# Reshaping a nanobody against a MarR regulator

The target was a MarR family winged helix-turn-helix transcriptional regulator from an unclassified Rhizobium.

Target sequence: MSQSLYDQMNLLTRKVRKVFDHHARARGITLARGRLLRLLGAASEGLPQNVIAQEIEVEGPTLVRMLDGLEAQGYLFRESDPGDRRVKLVRLTEEGRRQSAEVEALAQAFRARLQEGLAPEDVAAFERVIVMMSKNVEALA

Starting nanobody: QVQLVESGGGLVQAGGSLRLSCAASGSALFQSYSGWYRQAPGKQRELVAAITRSGNTHYADSVKGRFTLSRDNAKNTVYLQMNSLKPEDTAVYYCNVFGDTEYWGQGTQVTVSS

Co-folded model of the target and the binder:
């Protein structure tokens, strides 16, 4: 049986995540912590914990442990949301922003290696396929 | 370059409704985190509502049950339906979108008179 395009995309994604996680662990950081730091570094405003958990696809208790660890390292802090005191917003410290920039640089270098030898028109075509398949999935929901 | 254009703000009496729209050029809103923030004079910008890439929504406690956020990926637009408006909702409302890069709109004024 030939593998479907969907199955091949899943396999590629899993392989990429596994290899990236291996490289990140050599620098003392897991894939999940890396995704957390990149998310927080991309947002200029603090983010609520439930939003973060959904964006990096981890369970609440796992996120709490990650946040506790990074806070203890001085990379982030929590503060009350002015508009909703029950909500804790998560923000990077100055040192956390430096760590985020390092993780971002690692991710960009990894992406550049993945895209070696690709023609710009092939990348553009792949992006179009991703957009169209995503729209089809939304229509099936 | 991506641009976000907010619309739908204005003056409304307490108890009234407004619908804010945030339209993006290109595909910037496609499967991206989108949110609305607001800033009243002399106050810090605060998160009002957000929709995650997976489609889950978050609302500030002060607006739960009154505001509804939705995203139309086909139109590359995010909407904030604001019902039962109160004078304390008066602020400049900003659309925020990010994925690889973060974008902010210029803001739209909402004024709720008593």
């Amino acid at each position: 049986m030939s593998q479907s395009l969907y199955d091949q995309m899943n396999l590629l994604t899993r392989k990429v995540r596994k290899v990236f996680d291996h490289h990140a662990r050599a620098r003392g950081i897991t894939l999940a912590r890396g995704r957390l730091l990149r998310l927080l570094g991309a947002a200029s405003e603090g983010l609520p914990q439930n939003v973060i958990a959904q964006e990096i696809e981890v369970e609440g208790p796992t996120l709490v442990r990650m946040l506790d660890g990074l806070e203890a390292q001085g990379y982030l802090f929590r503060e009350s949301d002015p508009g909703d005191r029950r909500v804790k917003l998560v923000r990077l410290t100055e040192e956390g922003r430096r760590q985020s920039a390092e993780v971002e640089a690692l991710a960009q270098a990894f992406r550049a290696r993945l895209q070696e030898g690709l023609a710009p028109e092939d990348v553009a075509a792949f992006e179009r396929v991703i957009v169209m398949m995503s729209k089809n999935v939304e229509a099936l929901a | 370059q991506v641009q976000l254009v907010e619309s739908g703000g204005g003056l409304v009496q307490a108890g009234g409704s407004l619908r804010l729209s945030c339209a993006a050029s290109g595909s910037a809103l496609f499967q991206s985190y989108s949110g609305w923030y607001r800033q009243a004079p002399g106050k810090q910008r605060e998160l009002v509502a957000a929709i995650t890439r997976s489609g889950n929504t978050h609302y500030a406690d002060s607006v739960k049950g009154r505001f509804t956020l939705s995203r139309d990926n086909a139109k590359n637009t995010v909407y904030l339906q604001m019902n039962s408006l109160k004078p304390e909702d008066t602020a400049v409302y900003y659309c925020n979108v990010f994925g690889d890069t973060e974008y902010w709109g210029q803001g739209t004024q909402v004024t709720v008179s008593s």

The site spanned the target's helical stretches around L39, V51 and S134, plus loops at A43 to P48 and around D84. The nanobody met it with all three binding loops (CDRs) and part of its framework. Positions run sequentially along each chain, without antibody numbering.

All structures and binding outcomes here were computed, and none was measured. Each candidate was compared with the reference, the best design up to that point.

## 1. Position 28

The first replacement was A to D at position 28, in CDR1, where the alanine had no steady target contact. Predicted affinity was far lower, and no reliable pose emerged. Lost contacts could not explain this, though a charge near the target's nonpolar V131 may have been unwelcome.

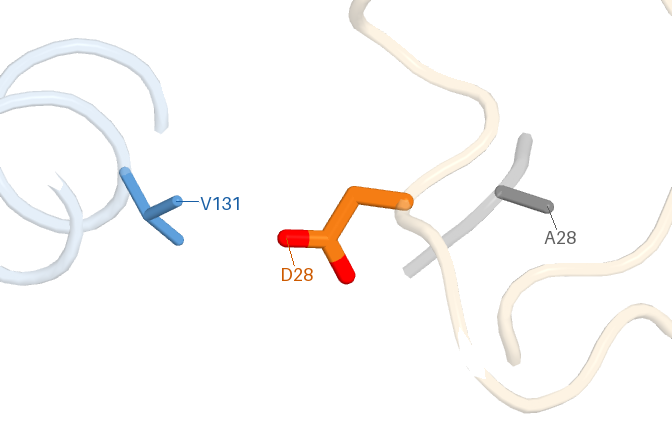
A to D at position 28, overlaid on the reference pose near V131, with the old side chain gray, the new one orange and target residues blue. Here and below, any dashes link polar atoms that lie close in one sampled model; the description keeps to bonds found in a majority of the models.

## 2. Position 58

Next came H to F at position 58, in CDR2. The histidine rested against the target's P48 and V51 and hydrogen-bonded to its N50. This candidate was expected to be a much weaker binder, and its placement was uncertain. Phenylalanine kept a ring but lacked histidine's nitrogens, which probably suited this partly polar spot.

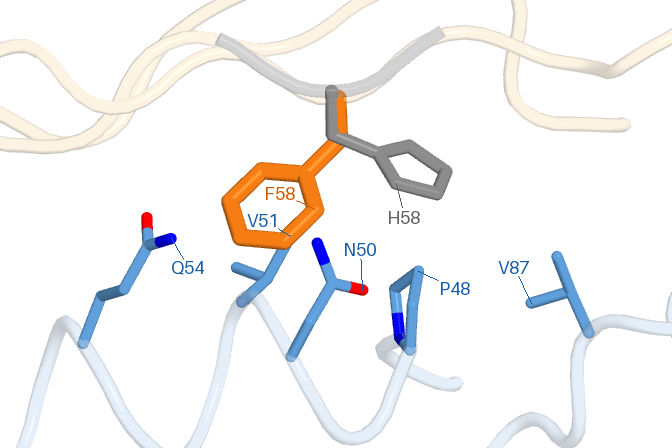
H to F at position 58, overlaid on the reference pose beside target P48, N50 and V51.

## 3. Position 30

F to V at position 30 changed a CDR1 residue lying against the target's V131 and S134. Predicted affinity fell sharply, with no dependable pose. With its neighbours unchanged, the smaller valine may have left a gap.

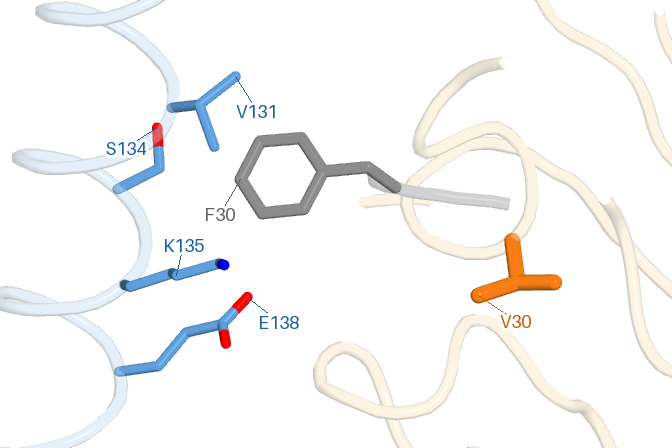
F to V at position 30, overlaid on the reference pose near target V131, S134, K135 and E138.

## 4. Positions 31, 100 and 101

This candidate combined Q to L at position 31, D to Y at position 100 and T to S at position 101. The glutamine hydrogen-bonded to the target's S134, while the two CDR3 residues had no steady contacts. The result was expected to be a far weaker binder and could not be placed confidently. No single replacement could be blamed from this alone.

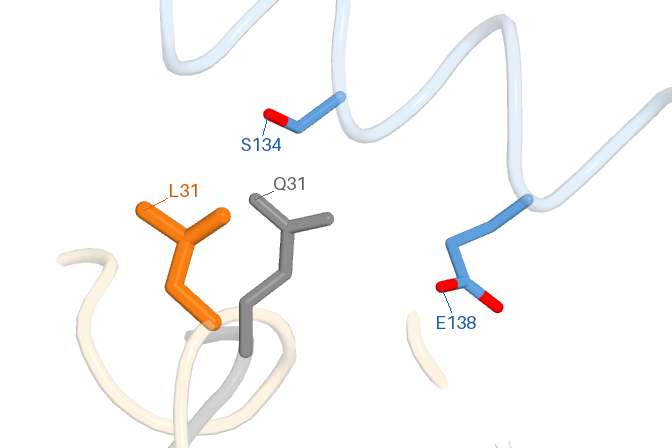
Q to L at position 31, with target S134 and E138.

## 5. Position 100

D to Y at position 100 was then tried alone, replacing an aspartate with no lasting hold on the target. Predicted affinity was much lower, and the pose was unresolved. The contacts offered no explanation, although the negative charge might have suited nearby target arginines.

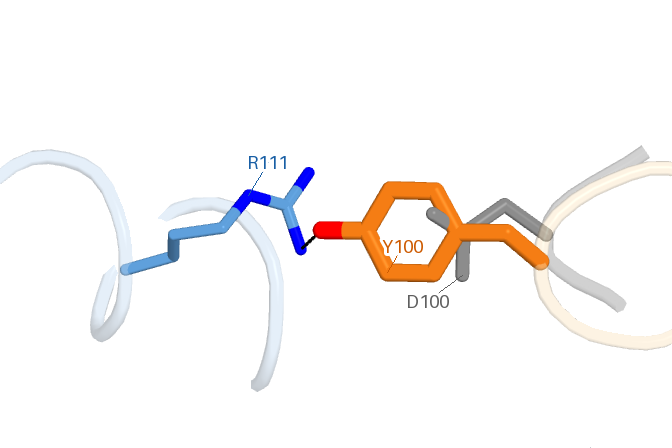
D to Y at position 100, with target R111.

## 6. Position 31

Q to L at position 31 was also tried alone, at the residue bonded to the target's S134. It was expected to give a much weaker binder, with no trustworthy pose. In this version of CDR1, leucine presumably gave up the hydrogen bond without finding packing to compensate.

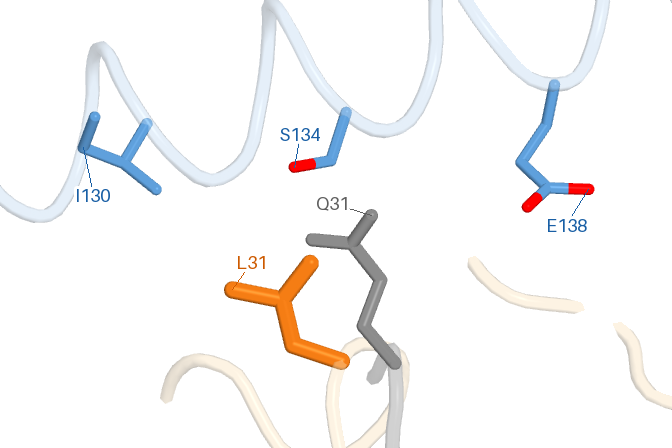
Q to L at position 31, with target I130, S134 and E138.

## 7. Positions 30, 31 and 33

Three CDR1 replacements came together: F to V at position 30, Q to L at position 31 and Y to N at position 33. On the target, the phenylalanine had touched V131 and S134, the glutamine S134, and the tyrosine L47 and V51.

Predicted affinity was higher, and this candidate became the reference. V30 now lay against the target's S134, K135 and E138, L31 covered its nonpolar I130 and V131, and N33 hydrogen-bonded to its E55. Elsewhere, the binder's R71 formed a salt bridge with target E138, and its G99 made a backbone hydrogen bond with target A42. The binder's F98 traded target L39 for V51, and CDR2 lost some contact with target E55.

The replacements at 30 and 31 had each fared badly alone, so the loop probably repacked as a unit. None could be credited individually.

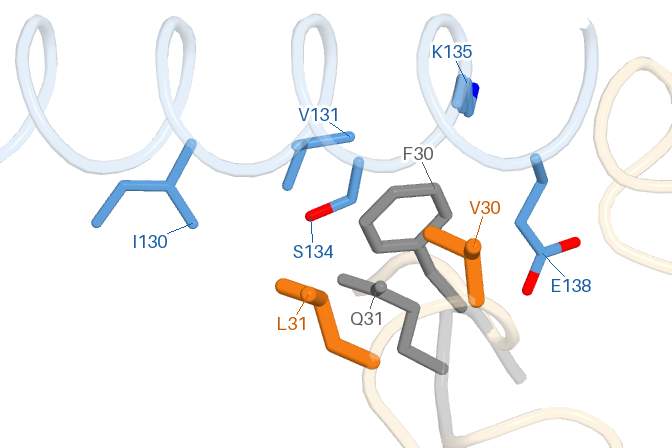
F to V at position 30 and Q to L at position 31, with target I130, V131, S134, K135 and E138.

## 8. Position 102

E to M at position 102 changed a CDR3 glutamate that lay along the target's A42 to S44, hydrogen-bonding to the backbone and side chain of S44. Predicted affinity dropped steeply, and no convincing pose was found. Methionine offered similar length but no carboxylate, the group that likely held this loop.

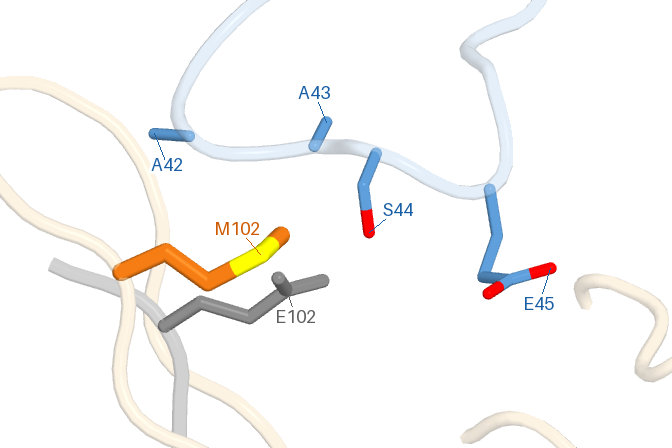
E to M at position 102, with target A42, A43, S44 and E45.

## 9. Position 99

G to A at position 99 added a methyl group where CDR3's backbone bonded to that of target A42. The candidate was expected to be a far weaker binder. A99 had no steady contact, the binder's F98 slid from target L47 and V51 toward A42, and its E102 stopped packing against target S44. The loop may have needed glycine's conformational freedom.

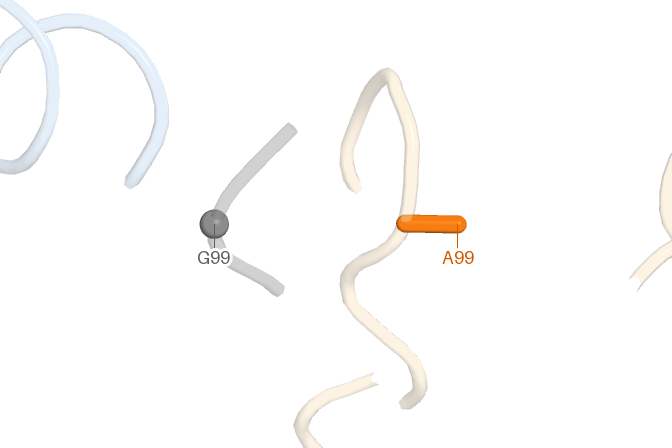
G to A at position 99, with the old binder overlaid on the new pose and no target residue close enough to draw.

## 10. Position 102

E to D at position 102 shortened the side chain that gripped the target's A42 to S44. Predicted affinity was lower. Aspartate kept the hydrogen bonds to S44 and the contact with A42, but no longer packed against A43 or S44. The binder's D61 also lost a backbone hydrogen bond to target D84. Keeping the carboxylate probably made this loss milder than methionine's, while glutamate's reach still helped.

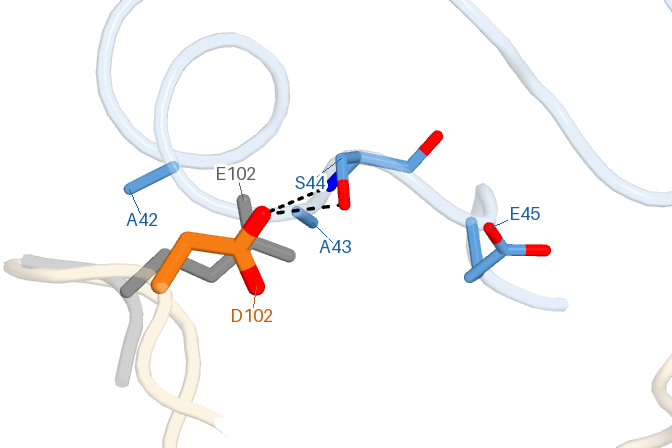
E to D at position 102, with target A42, A43, S44 and E45.

## 11. Position 98

F to P at position 98 replaced a CDR3 ring nestled among the target's A43, L47 and V51. A much weaker binder was expected, and its position was uncertain. Proline likely covered too little of this hydrophobic patch, and may also have distorted the backbone.

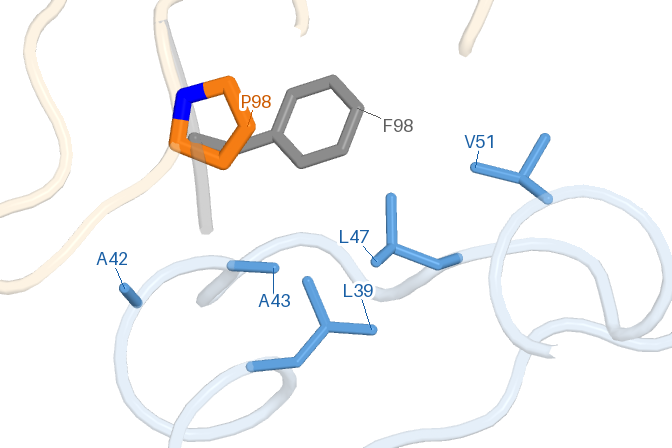
F to P at position 98, overlaid on the reference pose near target A43, L47 and V51.

## 12. Positions 31, 100 and 101

This candidate carried L to G at position 31, D to S at position 100 and T to L at position 101. The leucine had covered the target's I130 and V131, while the other two only grazed its A42. Predicted affinity was far lower. G31 merely brushed target E138, and S100 and L101 remained marginal at A42. Lost leucine packing was a plausible cause, but was not isolated.

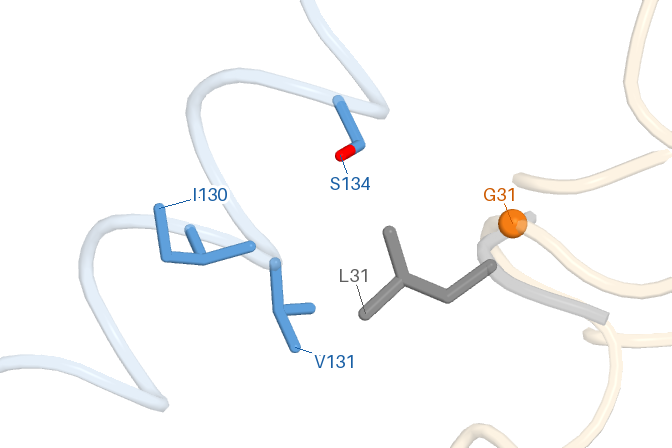
L to G at position 31, with target I130, V131 and S134.

## 13. Position 52

T to Y at position 52 enlarged a CDR2 residue that scarcely reached the target's V51, Q54 and E55. This candidate was expected to be a stronger binder and became the reference.

The tyrosine packed against the target's L47, V51 and E55, probably filling space that threonine had left open. The binder's S54 and N56 gained hydrogen bonds to target E55 and Q54, respectively. In exchange, its N33 and R53 lost their polar links to target E55, and its H58 lost the bond to target N50, which was evidently dispensable here.

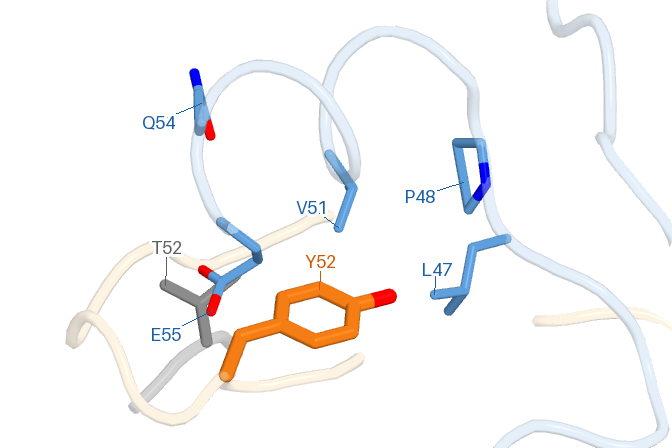
T to Y at position 52, with target L47, P48, V51, Q54 and E55.

## 14. Position 102

E to V at position 102 replaced the glutamate that touched target A43 and hydrogen-bonded to target S44. Predicted affinity was much lower, without a reliable pose. Valine had neither the reach nor the carboxylate, consistent with the earlier results here.

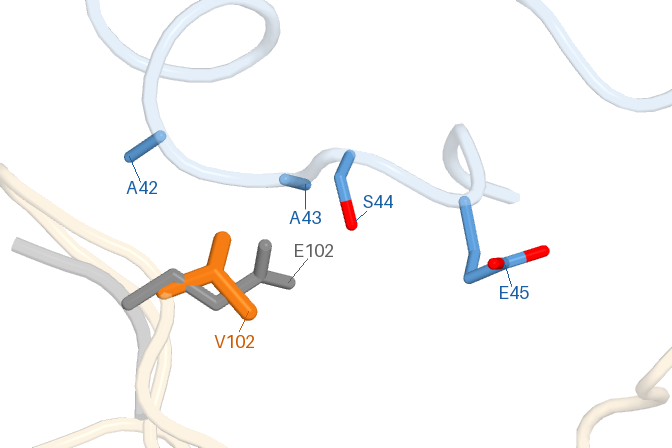
E to V at position 102, overlaid on the reference pose beside target A42 to E45.

## 15. Positions 30, 52 and 99

Here the replacements were V to Y at position 30, Y to K at position 52 and G to Q at position 99. On the target, the valine had met S134, K135 and E138, the tyrosine L47, V51 and E55, and the glycine had just skimmed A42. The candidate was expected to be a far weaker binder and had no clear pose. Crowding at 30, lost ring packing at 52 or a constrained CDR3 could each have contributed.

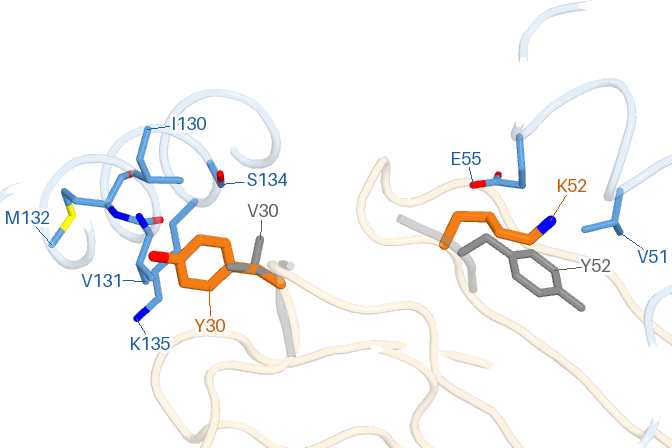
Y to K at position 52 and V to Y at position 30, overlaid on the reference pose near target V51, E55, V131 and S134.

## What this target wants

Candidate 13 was the best overall, carrying V30, L31, N33 and Y52. Its modelled interface was confident, and its predicted affinity was far higher than the starting nanobody's.

Final sequence: QVQLVESGGGLVQAGGSLRLSCAASGSALVLSNSGWYRQAPGKQRELVAAIYRSGNTHYADSVKGRFTLSRDNAKNTVYLQMNSLKPEDTAVYYCNVFGDTEYWGQGTQVTVSS

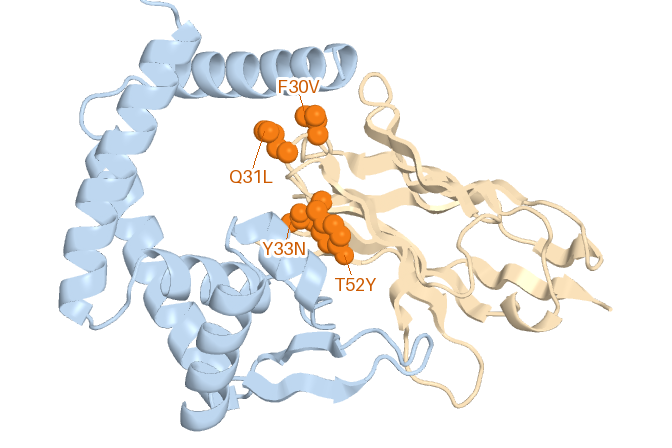
The final complex, with the target pale blue, the binder pale orange and side chains that differ from the start as orange spheres.

The predictions favored aromatic rings at binder positions 52 and 98, covering the target's hydrophobic patch around L47 and V51, with histidine at 58 beside them. Against the target's I130 to E138 helix, they favored compact valine at 30 and leucine at 31, introduced together with asparagine at 33. In CDR3, they preferred glycine at 99 and a full-length glutamate at 102 to hold the target's S44.

Salt bridges linked the binder's R45, D61, R71 and D100 to the target's E45, R86, E138 and R38, respectively, though their individual contributions were not established.

The predictions argued against aspartate at 28, phenylalanine at 58, proline at 98, alanine at 99, tyrosine at 100, and shorter or nonpolar side chains at 102. They also cautioned against judging CDR1 one residue at a time, since replacements that fared badly alone belonged to a favored combination.